User: The target is the UPF0358 protein lwe1048 from Listeria welshimeri serovar 6b, and the binder is an 88-residue minibinder.

Target sequence: MANKKKDHREEAVELLKQDAKRILQLIKVQMDNLTLPQCPAYEEVLDTQMYGLSREINFATRLGLIEPEEGKNLISALEKELSTLHELSMSKK

Starting binder: PSERLREFRRRFIELKDALADLVRGDPEAFFVMRALTRVVFDNPTERLTDFVTERLERIVEEAELPEEVKEAIRELVEEAKEIVREEQ

Computed backbone of the complex, before any changes:
């Protein structure tokens, strides 16, 4: 019985990491294409997906599936990469 | 994004927050709400459309959640469907 909750916790963490990797891949694609014409709406799409993930993490925390520090770590890593993308985009303008 | 989509996203999050205590300790709630959240926020069209509402409805109907929780989500989906109908 107790082990099932632990298994679902590990599954939730893994899914959140997969979601984070998907967003990171979108950020990296945008970084690789900074010398090409940029669609201004792409940054808005990335911000929206980041917000959605933050709300998934908040929900998982409220359900007791992850610790708050785990959620902070996932988001902080992505926010760092997004900040880097934003700075690179501005320097190419 | 459209004003209708921004309002829907805000109301969706309000519902998630309201349901959190009700489904505490139910990992299926996480999986279902994650799927719904991805449909709502990973939407490259940035518009509220029949495609979005049909995906949300399918996820809710297939979900293994308490009926009270499913009904609350269905009500939000029906509001979205009304919005889409009004926009023609």
């Amino acid at each position: 019985m107790a082990n099932k909750k632990k298994d679902h916790r590990e599954e939730a963490v893994e899914l959140l990491k997969q979601d984070a990797k998907r967003i990171l891949q979108l950020i990296k694609v945008q970084m690789d294409n900074l010398t090409l014409p940029q669609c201004p709406a792409y940054e808005e799409v990335l911000d929206t997906q980041m917000y959605g993930l933050s709300r998934e993490i908040n929900f998982a925390t409220r359900l007791g599936l992850i610790e708050p520090e785990e959620g902070k770590n996932l988001i902080s890593a992505l926010e760092k990469e997004l900040s880097t993308l934003h700075e690179l985009s501005m320097s190419k303008k | 994004p459209s004003e209708r989509l921004r309002e829907f996203r805000r109301r969706f999050i309000e519902l998630k927050d309201a349901l959190a205590d009700l489904v505490r300790g139910d990992p299926e709630a996480f999986f279902v709400m994650r799927a719904l959240t991805r449909v709502v926020f990973d939407n490259p069209t940035e518009r509220l459309t029949d495609f979005v509402t049909e995906r949300l409805e399918r996820i809710v109907e297939e979900a293994e959640l308490p009926e009270e929780v499913k009904e609350a989500i269905r009500e939000l989906v029906e509001e979205a469907k009304e919005i889409v109908r009004e926009e023609q």

What is the site like?

Expert: It is mostly helical. The target offers nonpolar residues such as Leu15, Leu16, Phe59 and Leu63, among charged ones such as Asp19, Arg22, Arg55, Glu56 and Arg62. The binder meets it with its first two helices. All structures and binding effects here are predictions, with no binder made or tested. Each step alters the working design, meaning the best so far, and only a predicted gain carries forward.

User: What do D17W and F41G do together?

Expert: In binder helix 1, Asp17 forms salt bridges with target Arg55 and Arg62. In helix 2, Phe41 rests against target Thr48, Tyr51 and Gly52. Predicted binding is greatly reduced, and no reliable pose emerges. Losing the charge pairs or the aromatic ring could each be responsible.

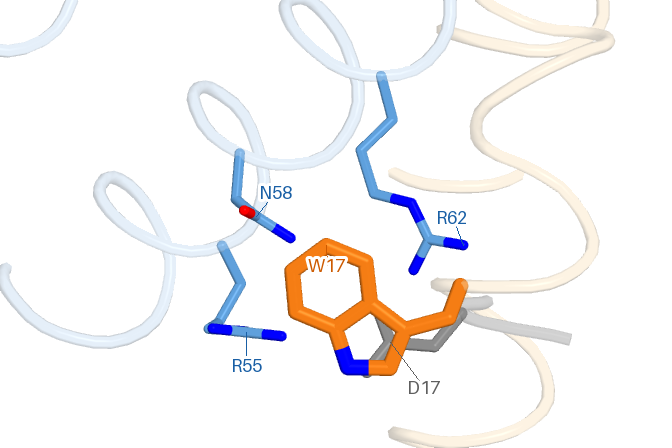
D17W, overlaid on the earlier pose, with the old side chain gray, the new one orange and target Arg55, Asn58 and Arg62 blue. Throughout, dashed lines are the polar contacts of just the one model drawn; the text follows the consensus of the predictions, so the two can differ.

User: What about I13W?

Expert: Binder Ile13, in helix 1, lies against target Arg55. The change brings a large predicted loss and leaves the binder's placement uncertain. Tryptophan may be too bulky for this spot.

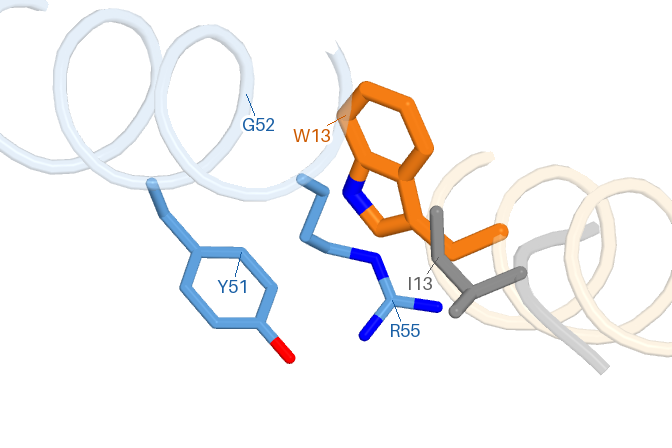
I13W with target Tyr51, Gly52 and Arg55.

User: And R38K?

Expert: Binder Arg38, in helix 2, sits near the like charge of target Arg22. Predicted binding is reduced. Lysine pairs with target Asp19 but remains close to Arg22, and binder Asp17 loses its salt bridge to target Arg62. That loss elsewhere may outweigh the new pair.

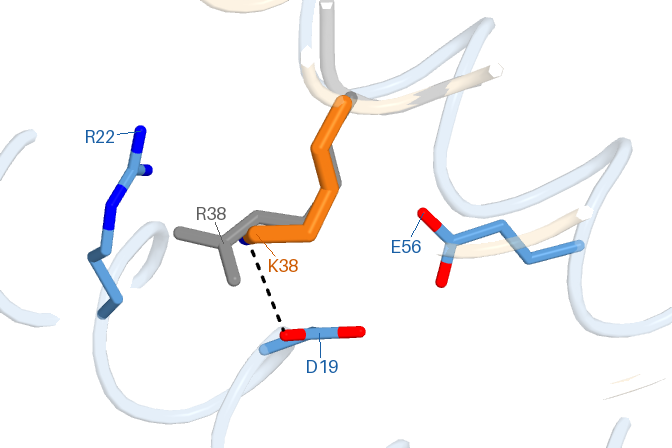
R38K with target Asp19, Arg22 and Glu56.

User: How does D17K fare?

Expert: This reverses the charge of the binder residue that pairs with target Arg55 and Arg62. The predicted loss is large, with no dependable pose. Lysine probably meets repulsion from both arginines, where aspartate attracts them.

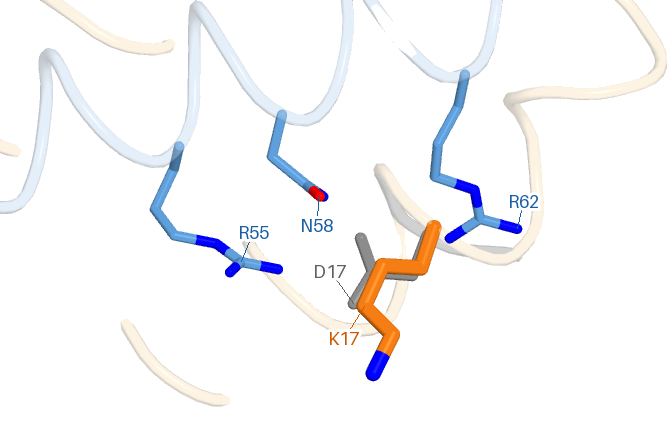
D17K, overlaid on the earlier pose, with target Arg55, Asn58 and Arg62.

User: What happens with I13D and F41R?

Expert: Binder Ile13 touches target Arg55, while Phe41 covers target Thr48, Tyr51 and Gly52. With both made charged, predicted binding is sharply reduced, and the complex cannot be modelled confidently. Having no side chain, Gly52 leaves a shallow surface that may suit a phenyl ring better than arginine, but this step cannot separate the two changes.

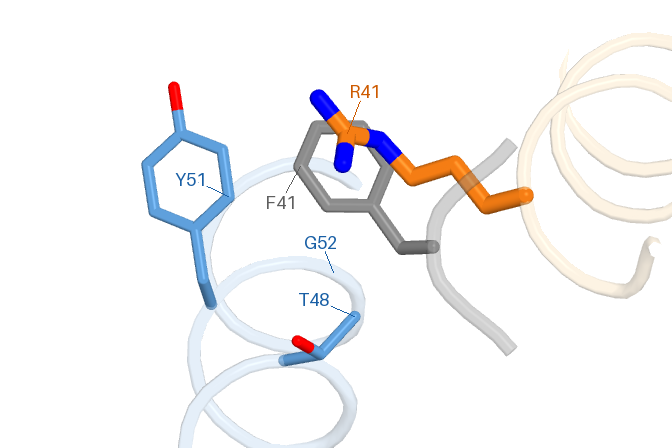
F41R with target Thr48, Tyr51 and Gly52.

User: What does T37E do?

Expert: Binder Thr37, in helix 2, fits against target Gly52 and Glu56. The result is a predicted loss. The new glutamate lies near Glu56, and binder Phe41 loses its contact with target Tyr51. Repulsion between the two acids is the likely cause.

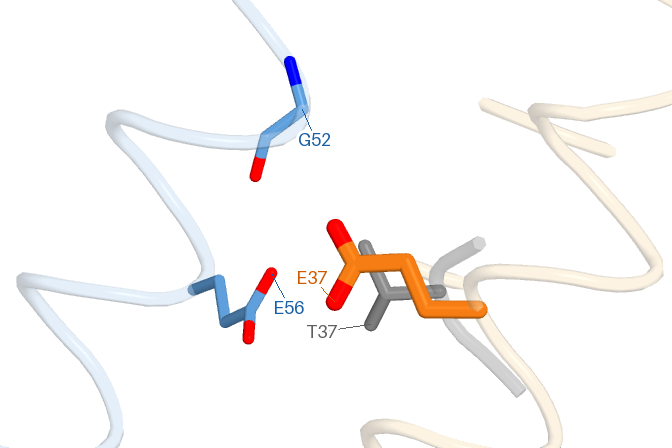
T37E with target Gly52 and Glu56.

User: And A29E with F30I?

Expert: Both are in binder helix 2. Ala29 only grazes target Phe59 and Leu63, whereas Phe30 nestles among target Ala12, Leu16, Ala60 and Leu65. Predicted binding is greatly reduced, and no trustworthy pose results. Isoleucine may fill that hydrophobic patch poorly, or glutamate may be costly beside nonpolar residues.

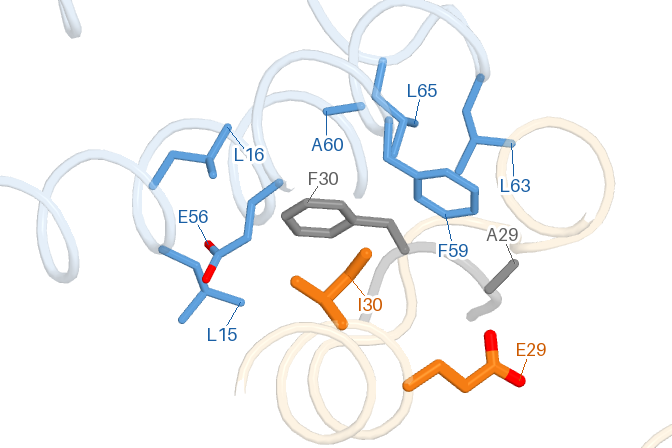
F30I and A29E, overlaid on the earlier pose, with target Leu15, Leu16, Glu56, Phe59, Ala60, Leu63 and Leu65.

User: What about I13D alone?

Expert: It replaces the binder isoleucine lying against target Arg55, and predicted binding is reduced. Aspartate keeps that contact, adds a salt bridge to Arg55 and hydrogen-bonds to target Tyr51, so the contacts do not explain the loss. Stripping water from the charge may cost more than these bonds repay. The loss is smaller than with F41R included, suggesting that F41R does harm of its own.

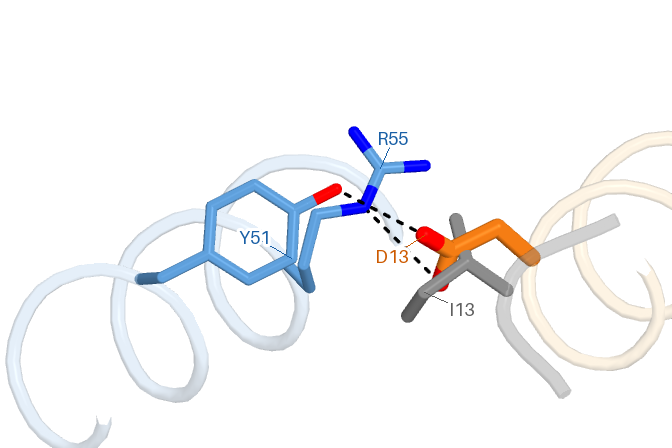
I13D with target Tyr51 and Arg55.

User: How does R38E turn out?

Expert: Binder Arg38 lies near the positive charge of target Arg22. Reversing it gives a large predicted loss and no reliable pose. An acid might seem a natural partner for Arg22, but target Asp19 and Glu56 are also nearby and may repel it.

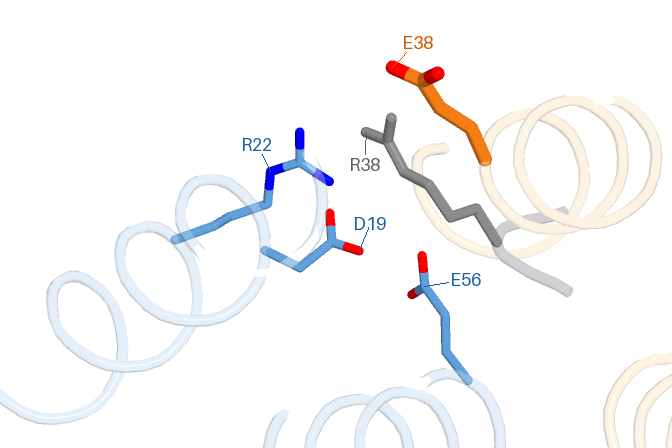
R38E with target Asp19, Arg22 and Glu56.

User: What do P1M and I13A do?

Expert: Pro1, at the binder's tip, brushes target Glu44, and Ile13 leans on target Arg55. Together the changes reduce predicted binding. Met1 now contacts Glu44, and Ala13 contacts target Tyr51 and Arg55. Binder Asp17 gains a hydrogen bond to target Asn58 but loses its salt bridge to Arg62. That may be a poor trade, though neither change can be singled out.

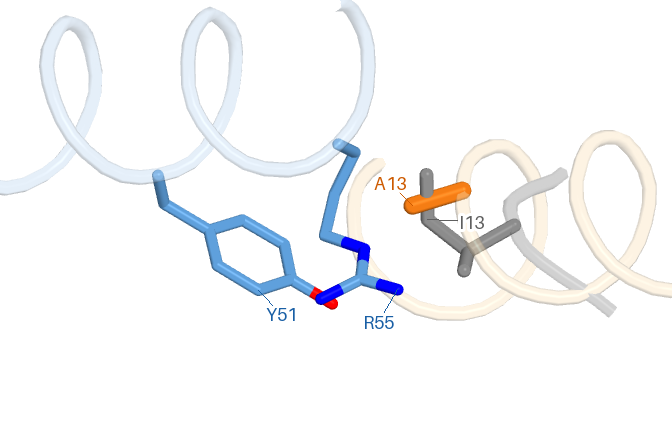
I13A with target Tyr51 and Arg55.

User: And I13M?

Expert: The binder's branched isoleucine against target Arg55 becomes a longer, flexible chain. This is a predicted loss. Methionine reaches target Tyr51 as well as Arg55, so the contacts offer no clear explanation.

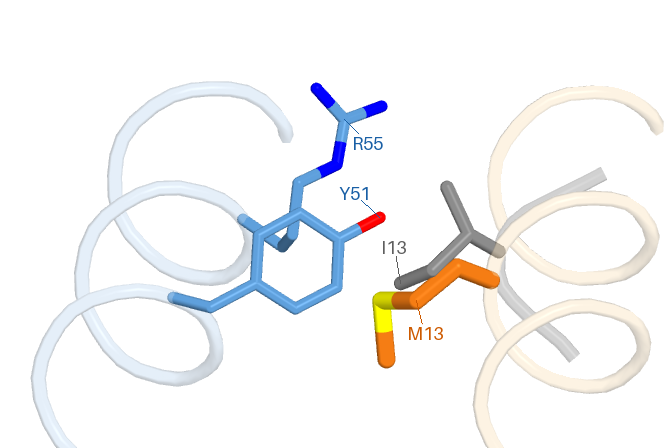
I13M with target Tyr51 and Arg55.

User: What about V23A with F41W?

Expert: Binder Val23, in helix 1, touches target Leu63, and Phe41 lies over target Thr48, Tyr51 and Gly52. Predicted binding is much reduced, with the binder's position left unresolved. The larger ring may not fit, or trimming valine may remove useful packing.

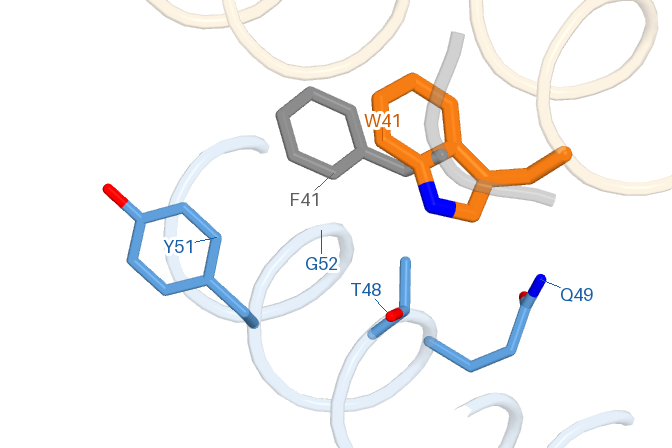
F41W with target Thr48, Gln49, Tyr51 and Gly52.

User: What does K16E do?

Expert: Binder Lys16, in helix 1, hydrogen-bonds to the backbone of target Arg55 and rests on Phe59. Predicted binding is improved. Glutamate keeps the Phe59 contact, lies along Arg55 and forms a salt bridge with it, while binder Ile13 gains contact with target Tyr51. An acid probably suits this arginine-bearing stretch better than another positive charge. K16E enters the working design.

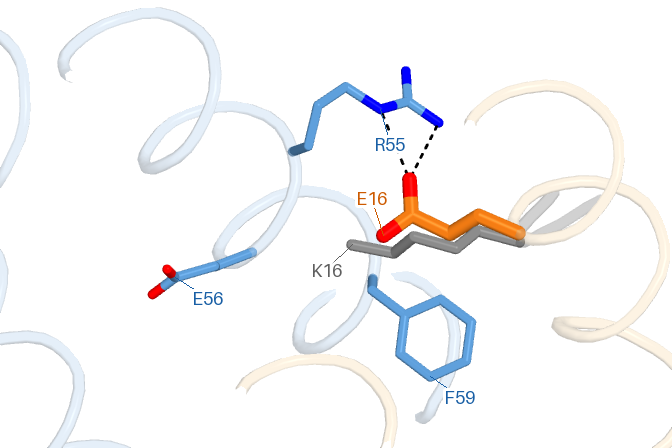
K16E with target Arg55, Glu56 and Phe59.

User: How do F12W and M33L fare on that design?

Expert: Binder Phe12, in helix 1, has no stable target contact, and Met33, in helix 2, touches target Phe59. The pair gives a predicted loss. Trp12 finds no steady partner, and Leu33 still touches Phe59. Elsewhere, binder Arg6 pairs with target Glu44 and binder Phe30 reaches Phe59, but binder Arg24 approaches target Arg62. That repulsion may contribute, though the cause is unclear.

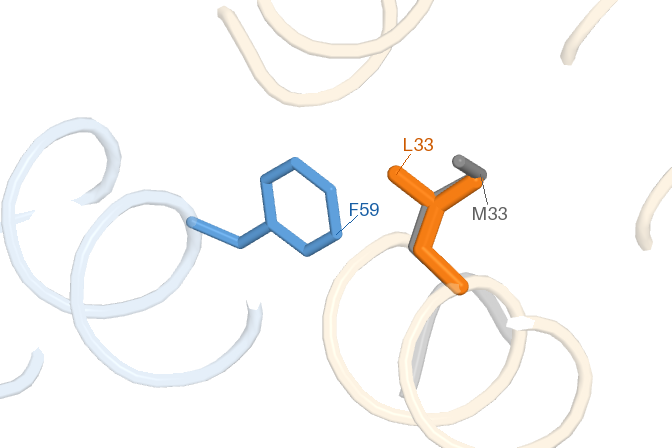
M33L with target Phe59.

User: And V23I with D26P?

Expert: In the working design, Val23 only skims target Phe59 and Leu63, and the loop residue Asp26 skims Leu63. Predicted binding is greatly reduced. Ile23 holds no steady contact, Pro26 still grazes Leu63, and binder Leu19 gains contact with Phe59. These small shifts hardly explain the result; proline might strain the loop leading into helix 2.

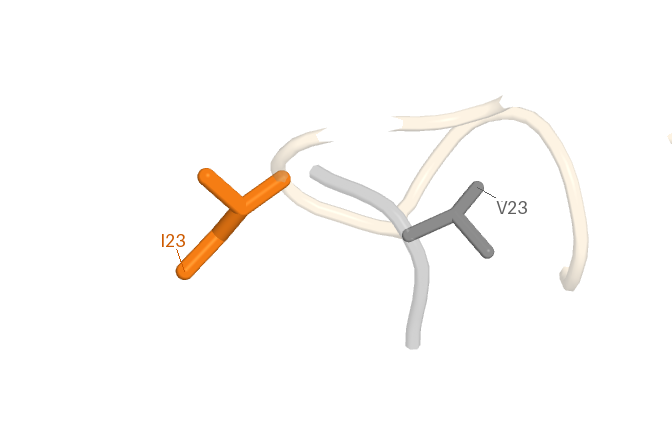
V23I, with the old binder overlaid on the new pose and no target residue near enough to draw.

User: What about I13A with L65S?

Expert: Binder Ile13 now contacts target Tyr51 and Arg55, while the binder's own Leu65, in a loop, has no steady target contact. The outcome is a predicted gain. Ala13 touches those two residues only lightly, and Ser65 makes no lasting contact. Binder Arg9 gains a salt bridge to target Asp47, a hydrogen bond to Thr48 and a backbone hydrogen bond with Tyr51, although binder Asp42 loses its packing against target Gln49.

Alanine may make room for Arg9, but neither change is isolated, and I13A with P1M gives a predicted loss on the starting design. Both I13A and L65S join K16E in the working design.

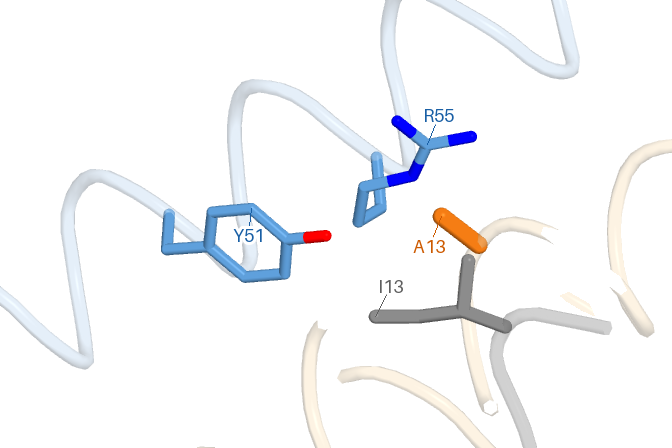
I13A with target Tyr51 and Arg55.

User: What do P1M and L5I do?

Expert: Binder Pro1 brushes target Glu44 and Asp47, and Leu5, in helix 1, brushes target Glu44 and Thr48. Predicted binding is essentially unchanged. Met1 grazes only Glu44, and Ile5 keeps the same light contacts as leucine. These edge positions probably contribute little, and neither change is kept.

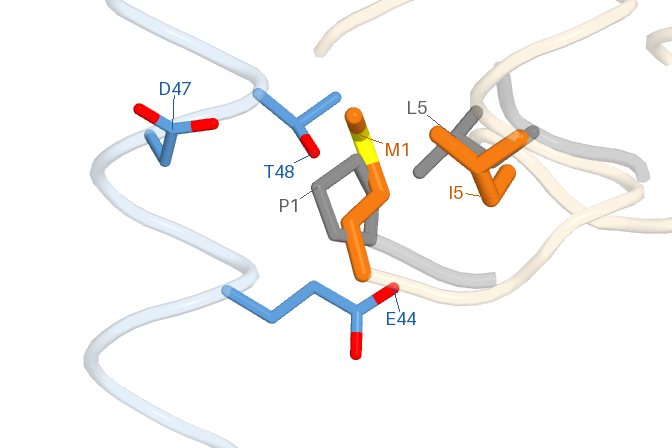
P1M and L5I with target Glu44, Asp47 and Thr48.

User: How about A20W with T37Y?

Expert: Binder Ala20, in helix 1, sits against target Phe59 and Arg62, and Thr37 against target Gly52 and Glu56. Predicted binding stays about level. Trp20 keeps alanine's partners, while Tyr37 contacts target Arg55, Glu56 and Phe59 and hydrogen-bonds to the Arg55 backbone. Binder Phe30 and Pro44 gain contacts with target Glu56 and Thr48, respectively.

However, Arg55 loses its packing with binder Phe12 and its salt bridge with binder Asp17, and binder Glu16 loses a hydrogen bond to target Asn58. The effects seem to cancel, and the working design stands.

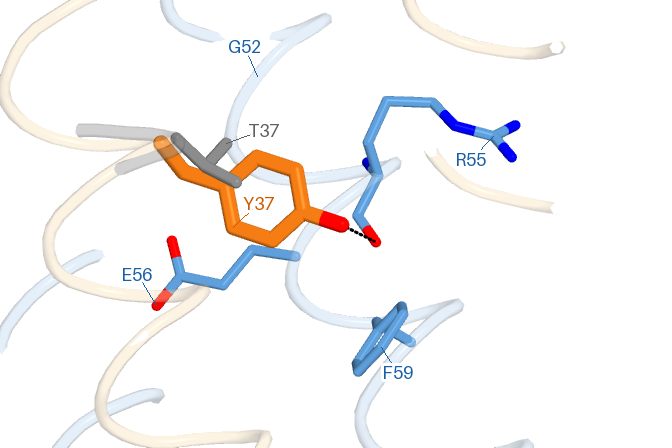
T37Y with target Gly52, Arg55, Glu56 and Phe59.

User: And E28D?

Expert: Binder Glu28, early in helix 2, rests against target His8. There is no clear predicted gain or loss. The shorter aspartate hydrogen-bonds to His8 instead, apparently an even exchange, and the change is not carried forward.

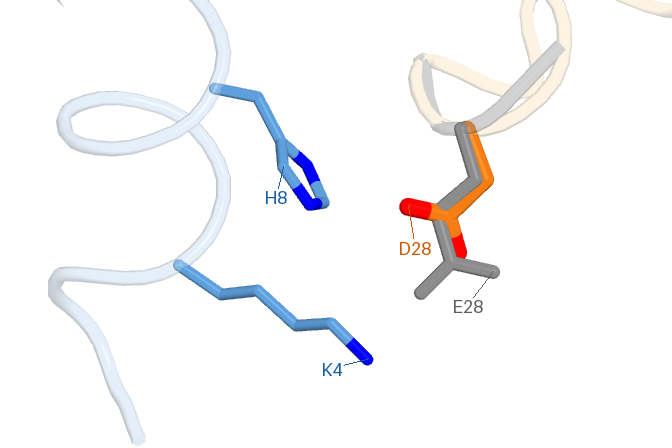
E28D with target Lys4 and His8.

User: Which design is best overall?

Expert: It is the one carrying I13A, K16E and L65S. Its predicted binding is greatly improved over the start, and its interface is modelled with confidence.

Final binder: PSERLREFRRRFAELEDALADLVRGDPEAFFVMRALTRVVFDNPTERLTDFVTERLERIVEEAESPEEVKEAIRELVEEAKEIVREEQ

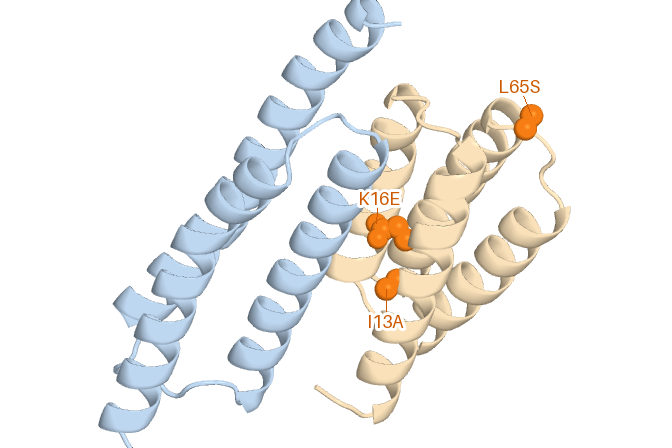
The whole final complex, with the target pale blue, the binder pale orange and the side chains that differ from the start as orange spheres.

User: What does this target want from a binder?

Expert: On helix 1, the predictions favor acids facing the target's arginines. Binder Glu16 pairs with target Arg55, Asp17 with Arg55 and Arg62, and Asp21 with Arg62. Lysine is disfavored at 16 and especially at 17. Binder Arg9 supplies a positive partner for target Asp47. Position 13 does best with alanine in the company of Glu16 and Ser65, while tryptophan, methionine and aspartate each reduce the starting design's predicted binding.

On helix 2, the favored design uses aromatic packing: binder Phe30 against target Ala12, Leu16, Ala60 and Leu65, Phe31 against target His8 and Leu15, and Phe41 over target Thr48, Tyr51 and Gly52. Every replacement of Phe30 or Phe41 comes with a large predicted loss, though always alongside another change. Binder Ala20 and Met33 add nonpolar cover for target Phe59. Binder Arg34 and Arg38 pair with target Asp19, and binder Asp42 with target Arg22.

The predictions favor keeping arginine at binder position 38, avoiding glutamate at 37 and 38, and avoiding V23I together with D26P. They also favor judging the whole interface, since a new salt bridge or extra packing can accompany a predicted loss.